Reading a nanobody interface through its mutations

The target was a response regulator transcription factor from Sphingobacteriales, possibly a single domain of it: MVKRILIIEDDPGILELLYFIFETEGYKVDGFLKGKSAADITLLKPDLIILDIRIEGFAQTGDQICADLKAIIPPYNTPVLLLSAEKNLSQLAAACFSDSFLAKPFDLNTLLKRVSELAA

The starting binder was a nanobody (VHH) of 121 residues: EVQLVESGGGLVQAGGSLRLSCAASGRTFGIYIMGWFRQAPGKERTFVARIITSDGSTYYADSVKGRFTISRDNAKNTVYLQMNSLKPEDTAIYYCAAVVLDRSGQPSLYWGQGTQVTVSS

In silico complex, binder last:
Amino acid sequence: MVKRILIIEDDPGILELLYFIFETEGYKVDGFLKGKSAADITLLKPDLIILDIRIEGFAQTGDQICADLKAIIPPYNTPVLLLSAEKNLSQLAAACFSDSFLAKPFDLNTLLKRVSELAA
Amino acid sequence: EVQLVESGGGLVQAGGSLRLSCAASGRTFGIYIMGWFRQAPGKERTFVARIITSDGSTYYADSVKGRFTISRDNAKNTVYLQMNSLKPEDTAIYYCAAVVLDRSGQPSLYWGQGTQVTVSS
Repeated sequence: MVKRILIIEDDPGILELLYFIFETEGYKVDGFLKGKSAADITLLKPDLIILDIRIEGFAQTGDQICADLKAIIPPYNTPVLLLSAEKNLSQLAAACFSDSFLAKPFDLNTLLKRVSELAA
Repeated sequence: EVQLVESGGGLVQAGGSLRLSCAASGRTFGIYIMGWFRQAPGKERTFVARIITSDGSTYYADSVKGRFTISRDNAKNTVYLQMNSLKPEDTAIYYCAAVVLDRSGQPSLYWGQGTQVTVSS
């Protein structure tokens, strides 16, 4: 079964890079330049969710979306990776209970390892 | 700063073969992945094949498995796409692409200009 990665990333260059990388690794990618609510994300049934924190033009930040995903009852188990340039990324990740985080700019091999472990 | 130049496209009858080449130049020592994507008229660009430069491992889209072969000339920073048993649905602009890592392992993506492949029935 092909694993599906949902990505919310408002930088088109970074989103294109992530599409390229993950598709060449055999993942199916659903990438969005615009934000999506936790409810809309769950309808797409991803195996992994990658969220930027700052999302231009959307009412929620990625850590707020993550917090909403983690607050779903009964528990929603799809892992969340925060991918961001925010300086307080580790604090925001802890506060929203994300499964992992990675700072931009990122090391490619670190990203691939995190994703493979999370999407397993 | 990597430049990619594709060649080898053209018109071919169904069942025929073509070999595409992509030559990389510039700061090529950091190239991690080279590969091919294609874009049919009115469609989005889709993955075809890639090769990892360090170990030569390959990966193919299901639609081309068994018909297309990607290979790399280690001495020339050139990748090839051997396309056999071509079908009209393979008609597309074929783009070479490369992921290049800097010294910190940060990736950048580069695209070639594209080369047209047209498969007539």

The site comprised the target's helical residues E16, L17, F20, I21, E23, T24, E25, L108 and N109, and its loop residues G26, P105, F106 and D107. Numbering is sequential along each chain and follows no antibody scheme. All structures and mutational effects here were inferred from computer models, and none was measured.

At the start, the binder's I33, F37, A97, V99, L109 and W111 surrounded the target's F20. Its Y32 and L101 lay against the target's L108, whose backbone was hydrogen-bonded to that of the binder's G105. Toward one edge, the binder's R50 formed a hydrogen bond to the target's T24 backbone and a salt bridge to E25. Every mutation below was made in the binder, and each mutant was built on and compared with the incumbent, the best design up to that point.

With Y32→H + L109→V, binding to the target was predicted to be far poorer. Y32 in CDR1 had rested on the target's L108, and L109 in CDR3 on the target's E16, L17 and F20. The mutant could not be placed reliably, so its contacts were unknown. Both replacements were smaller and might have left nonpolar surface uncovered, but their effects could not be separated. The starting design remained the incumbent.

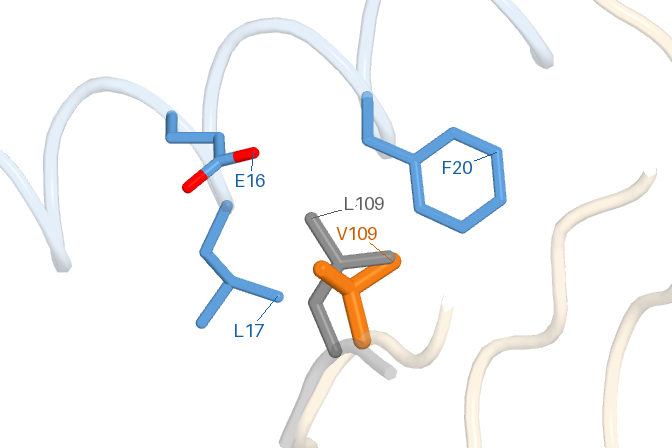
L109→V beside the target's E16, L17 and F20, with the old side chain gray, the new one orange and target residues blue. Each close-up shows one of several predicted models, with close polar atoms joined by dashes; the text counts only contacts that most of the models share.

Predicted binding under I52→Y was improved. This CDR2 isoleucine had only grazed the target's E25, whereas tyrosine formed a hydrogen bond to it. Isoleucine has nothing to offer a carboxylate, while tyrosine holds a hydroxyl at the end of a long, rigid side chain, which plausibly explained the gain. Elsewhere, the binder's Y32 acquired a hydrogen bond to the target's N109, and its P107 lost contact with the target's I21. Y52 was carried forward.

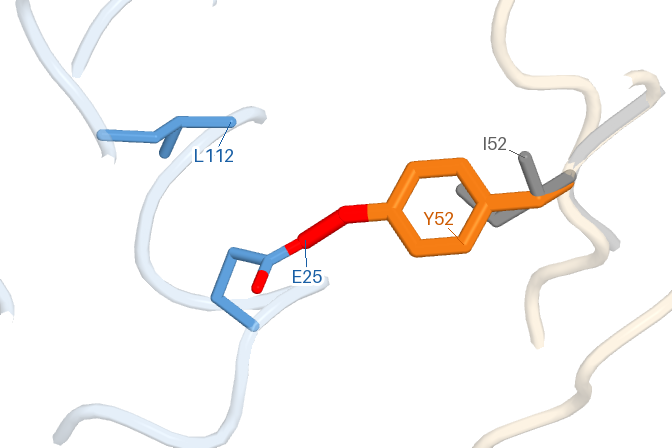
I52→Y with the target's E25 and L112.

Once Y52→W + A97→R was introduced, the modelled interaction was severely undermined. No dependable pose emerged. Tryptophan removed the hydroxyl available to the target's E25, and arginine put a long, charged side chain where a small CDR3 alanine had sat against the target's F20. Crowding and burial of charge were reasonable suspects, although neither mutation was tested alone. Both were discarded.

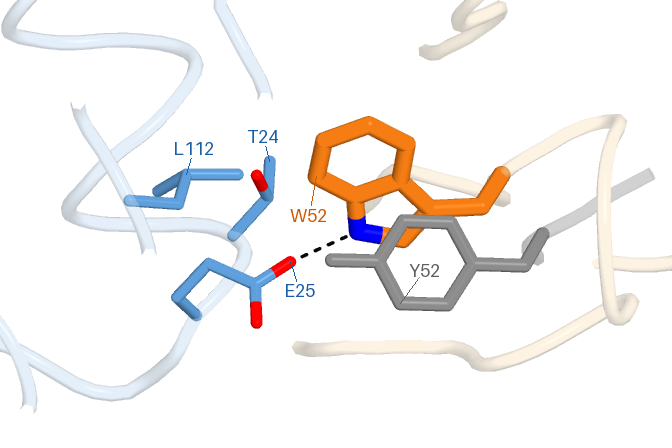
Y52→W with the target's T24, E25 and L112.

S104→Y + Q106→Y gave a better predicted binder. Both positions lay in CDR3. Residue 104 only brushed the target's D107, whether serine or tyrosine. At 106, glutamine had touched just the target's P105, whereas tyrosine spread across P105, F106 and D107. A broad ring suits a surface containing proline and phenylalanine, so the contacts pointed toward position 106, but this comparison could not divide the credit. Both tyrosines entered the incumbent.

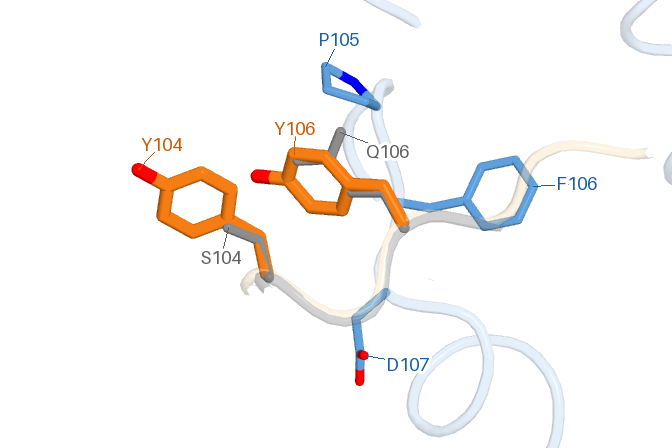
Q106→Y + S104→Y with the target's P105, F106 and D107.

For the Y104→R mutant, the interface was predicted to bind about as well as before. A positive charge near the target's D107 might look attractive, but arginine, like tyrosine, scarcely reached it and formed no salt bridge. Opposite charges on an exposed edge are screened by water and often contribute little. Y104 stayed.

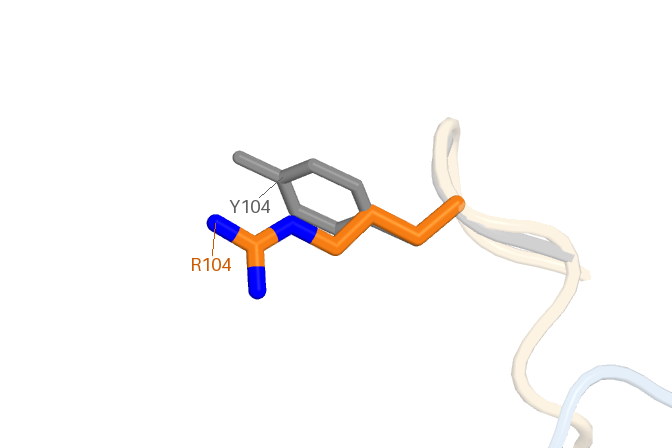
Y104→R, with no target residue close enough to be drawn.

R50→K + Y104→R was unfavorable for predicted binding. Residue 104 again stayed at the fringe of the target's D107. In CDR2, R50 had lain against the target's T24, bonded to its backbone and paired with E25. Lysine instead hydrogen-bonded to the backbone of the target's F20, I21 and E23 and leaned on F20. The surroundings shifted too: the binder's F47 gained the target's F20 and E23, and its V99 gained L17, while its Y32, F37 and Y59 lost their links to the target's N109, T24 and G26, respectively.

Because Y104→R alone had been neutral, R50→K was the likely cause. Lysine keeps the charge but lacks arginine's reach and its flat group of hydrogen-bond donors, and the new contacts apparently did not make up for the old. The incumbent was retained.

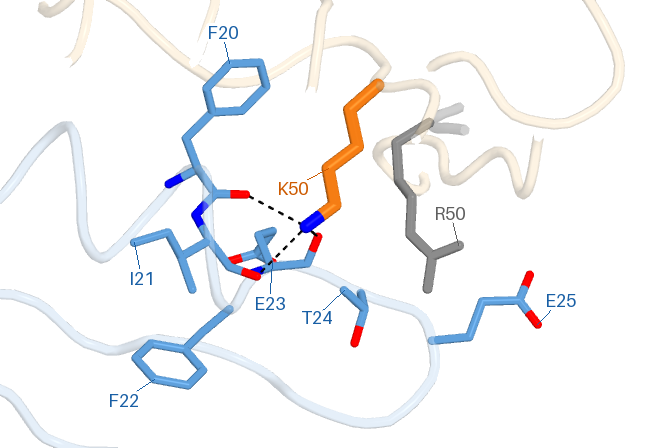
R50→K with the target's stretch from F20 to E25.

With Y104→H, binding was likely to be comparable. Histidine made the same marginal approach to the target's D107 as tyrosine. The similar results for tyrosine, arginine and histidine suggested that this side chain contributed little, and Y104 was left in place.

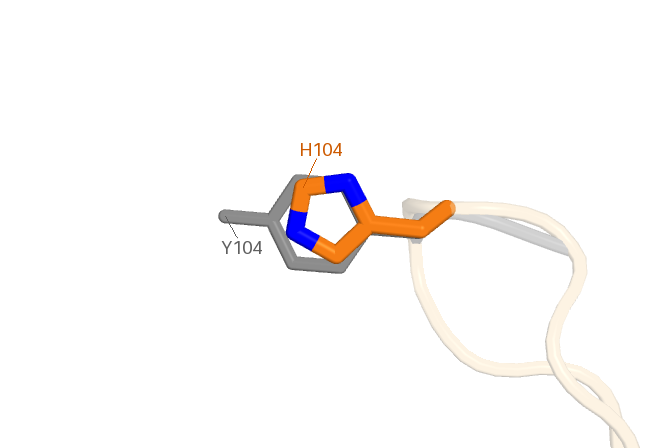
Y104→H, with no target residue near enough to appear.

Computed binding under Y106→W was impaired. Tryptophan still covered the target's P105 and F106 but gave up tyrosine's contact with D107. The larger ring system may have fitted less well in this particular design, and it brought no new partner in exchange. Tyrosine was kept.

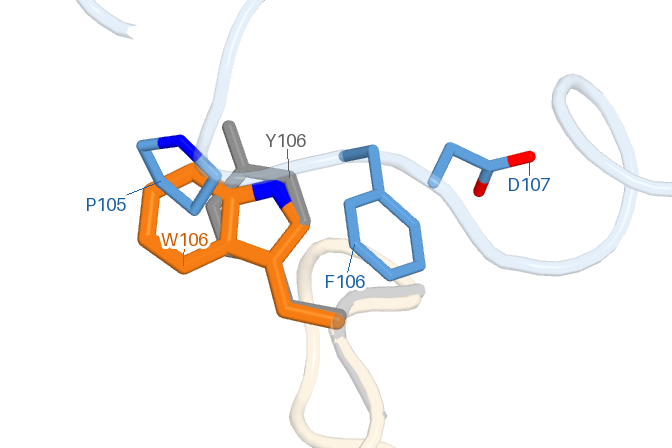
Y106→W against the target's P105, F106 and D107.

Once L109→I was made, the predicted interaction was greatly weakened. Isoleucine retained the target's L17 and F20 but no longer touched E16. The two side chains are isomers with similar hydrophobicity, yet isoleucine branches next to the backbone and leucine one carbon farther out. The lost contact seemed a small change for so large an effect, suggesting a strict requirement for shape. It also offered a possible reason for the earlier result with valine, which branches as isoleucine does. L109 stayed.

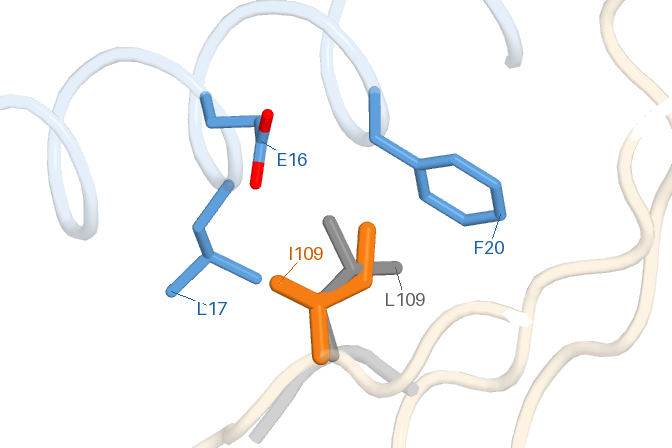
L109→I with the target's E16, L17 and F20.

Y52→S + L109→P gave a much worse predicted binder, for which no trustworthy pose was found. Y52 had both touched and hydrogen-bonded to the target's E25, and serine was probably too short to do the same. Proline removed the leucine that covered the target's E16, L17 and F20, and it also restricts the backbone. Either change could have been costly, and neither was kept.

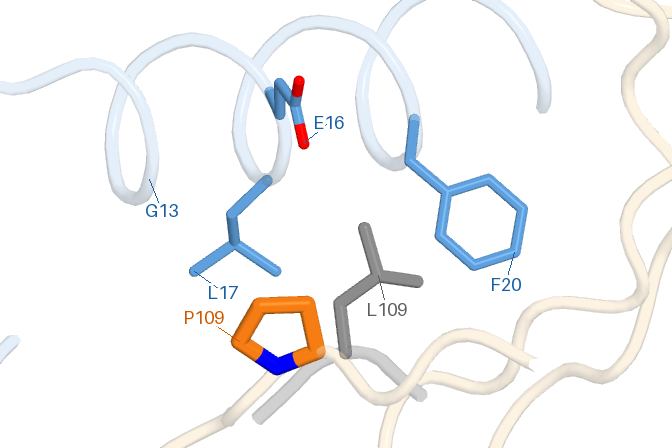
L109→P with the target's G13, E16, L17 and F20.

For the R50→Y + L109→R mutant, the interface was expected to bind far worse. Its placement was too uncertain to assign contacts. Tyrosine could not reproduce R50's salt bridge to the target's E25. Arginine at 109 might in principle have paired with the target's E16, but it also brought charge to the nonpolar L17 and F20. The two effects remained entangled, and the incumbent stood.

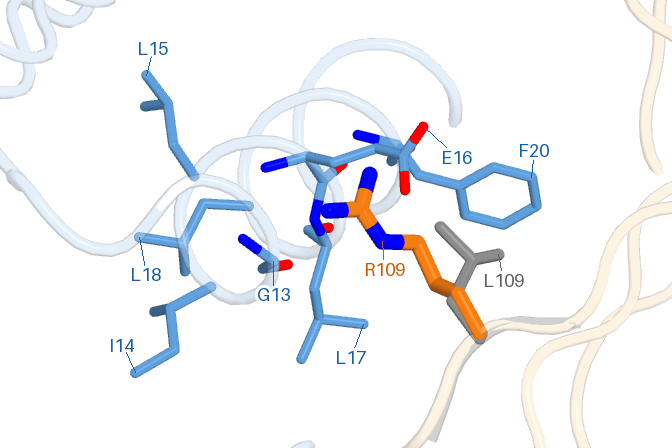
L109→R laid onto the earlier design's pose, with target residues including E16, L17 and F20.

M34→V + V99→L was favorable for predicted binding. Residue 34 in CDR1 had no consistent target contact before or after. In CDR3, V99 had touched only the target's F20, whereas leucine reached F20, I21 and L108, linking nonpolar residues far apart in the target's sequence. Better filling of this space was the natural inference, although an indirect contribution from V34 could not be excluded. The gain came even though the binder's Y32 lost its hydrogen bond to the target's N109, and its F37 and W111 parted from the target's T24 and F20, respectively. Both mutations were carried forward.

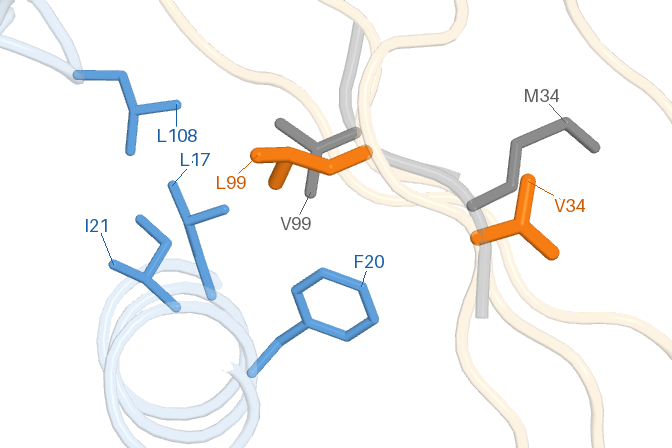
V99→L + M34→V with the target's L17, F20, I21 and L108.

With Y59→D, binding was likely to be much the same. The CDR2 tyrosine had rested on the target's G26, while aspartate found no stable partner. The binder's F47 also left the target's T24, and the hydrogen bonds from its R50 to the T24 backbone and from its Y52 to E25 disappeared, while its P107 regained the target's I21. The contacts did not explain why these losses cost so little, a warning against treating any one hydrogen bond as indispensable. Y59 was retained.

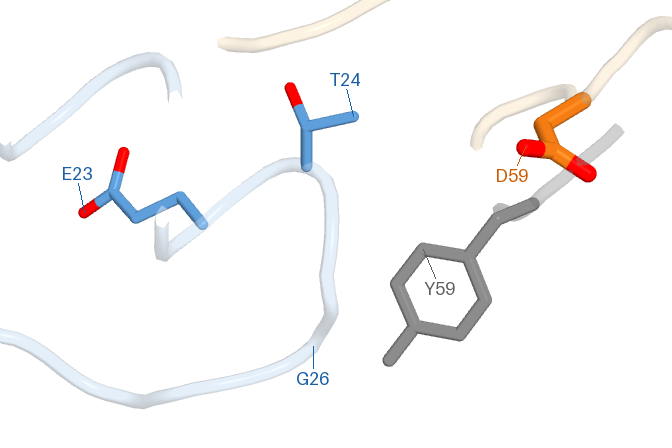
Y59→D with the target's E23, T24 and G26.

Predicted binding under Y106→W, now in the design containing V34 and L99, was preserved. As before, tryptophan lay on the target's P105 and F106 and missed D107. The same contact change had earlier accompanied a loss, so that contact alone could not account for both outcomes. Perhaps the improved packing elsewhere made this edge more forgiving. Y106 remained.

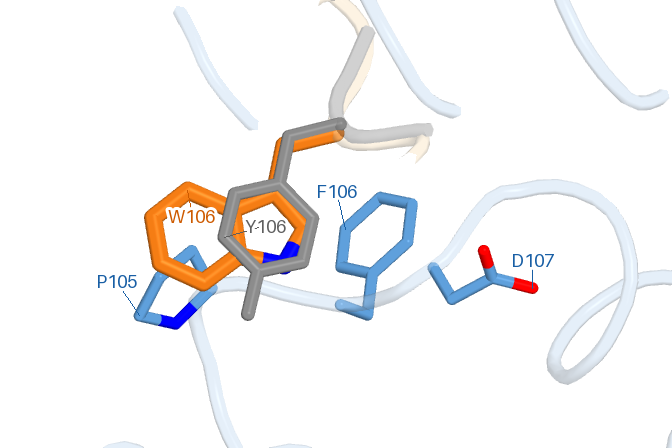
Y106→W with the target's P105, F106 and D107.

Once L99→P + Y106→E was introduced, the computed interaction was drastically weakened, and no credible pose remained. Proline could hardly replace leucine's reach across the target's F20, I21 and L108, and might have distorted CDR3. Glutamate exchanged the ring lying on the target's P105, F106 and D107 for a negative charge near that aspartate. Both were plausible liabilities, and the pair was dropped.

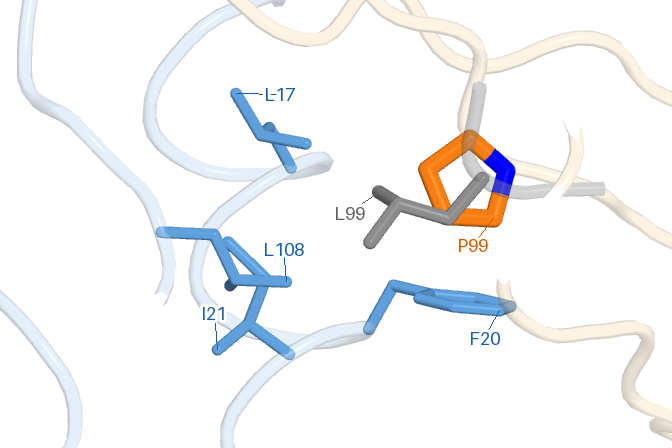
L99→P laid onto the earlier design's pose, with the target's L17, F20, I21 and L108.

Y106→M gave essentially no change in predicted binding. Methionine kept the contacts with the target's P105 and F106 and lost the one with D107. A flexible nonpolar chain could evidently stand in for an aromatic ring in this background. The incumbent was unchanged.

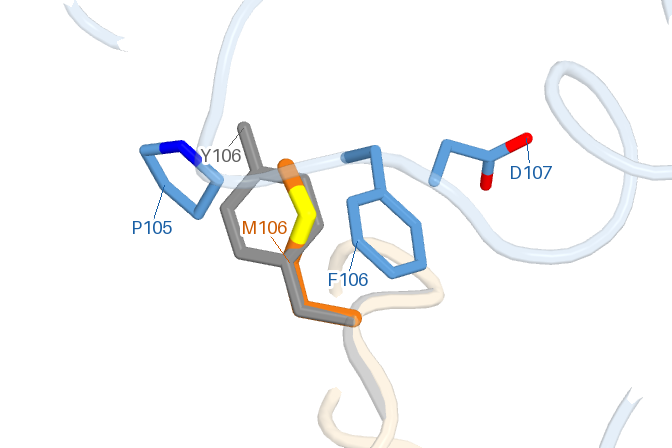
Y106→M with the target's P105, F106 and D107.

For the I33→F + L99→M mutant, the interface was predicted to bind far worse. I33 in CDR1 and L99 had both pressed against the target's F20, with L99 also reaching I21 and L108. The mutant's pose was unreliable. A bulkier ring and a longer, unbranched chain may have crowded the same space, though either alone might have been responsible. Neither was adopted.

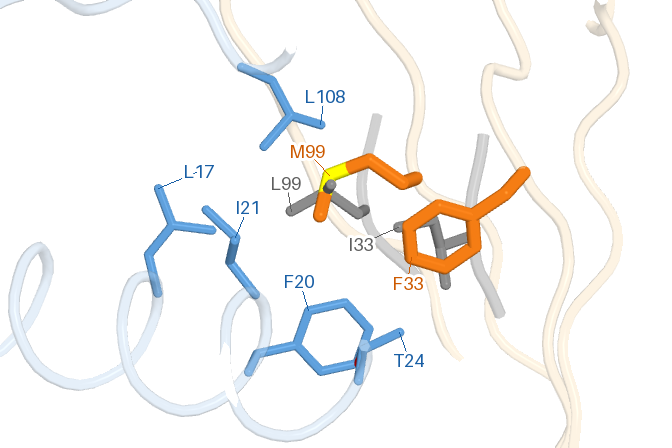
L99→M + I33→F with the target's L17, F20, I21, T24 and L108.

Y104→R + Y106→Q had little effect on predicted binding. Residue 104 remained barely in touch with the target's D107, and glutamine at 106 kept only the target's P105, giving up F106 and D107. Restoring the original glutamine was thus tolerated here, at least alongside R104. The broader footprint of tyrosine was apparently dispensable in this background, which cautioned against crediting it alone for the earlier gain. The incumbent stayed.

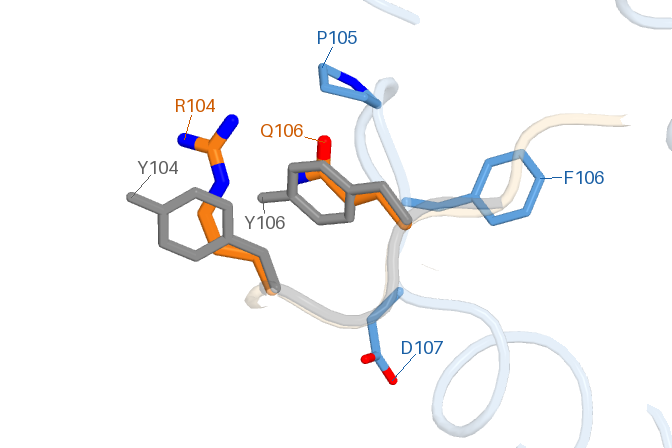
Y106→Q + Y104→R with the target's P105, F106 and D107.

The best design overall carried M34→V + I52→Y + V99→L + S104→Y + Q106→Y. It had a confidently modelled interface and was predicted to bind far better than the start. Its sequence was: EVQLVESGGGLVQAGGSLRLSCAASGRTFGIYIVGWFRQAPGKERTFVARIYTSDGSTYYADSVKGRFTISRDNAKNTVYLQMNSLKPEDTAIYYCAALVLDRYGYPSLYWGQGTQVTVSS

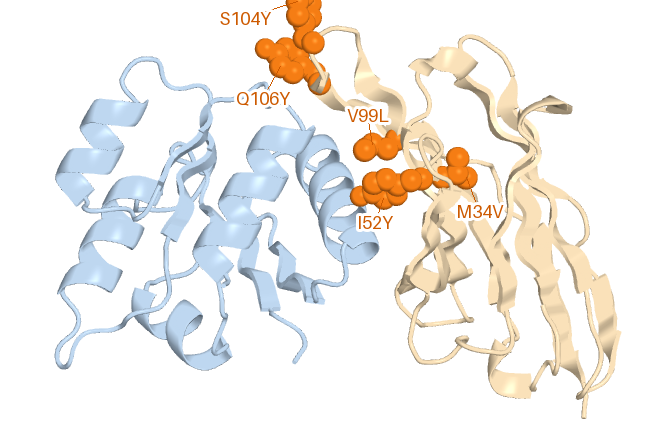
The final complex, with the target pale blue, the binder pale orange and the side chains that differ from the start as orange spheres.

Taken together, the predictions favored closely fitted nonpolar side chains around the target's L17, F20, I21 and L108. Leucine at binder position 109 was the clearest preference, since even isoleucine was heavily penalized. Leucine also suited 99, with I33 and the small A97 beside the target's F20. In the final model, the binder's Y32, F37, L101 and P107 completed this surface, and its G105 kept the backbone hydrogen bond to the target's L108, though these were not tested individually.

At the acidic borders, the predictions favored long hydrogen-bond donors: arginine over lysine at binder position 50, by the target's T24, and tyrosine over isoleucine at 52, by E25. The binder's framework R45 and W111 met the target's E16 with a salt bridge and a hydrogen bond, respectively. Positions 59 and 104 were permissive among the residues tried. Tyrosine was a sound choice at 106, although several uncharged side chains matched it once V34 and L99 were present. The changes to avoid were altered branching at 109 and, on the weaker evidence of paired mutations, proline, charge or excess bulk in the positions surrounding the target's F20.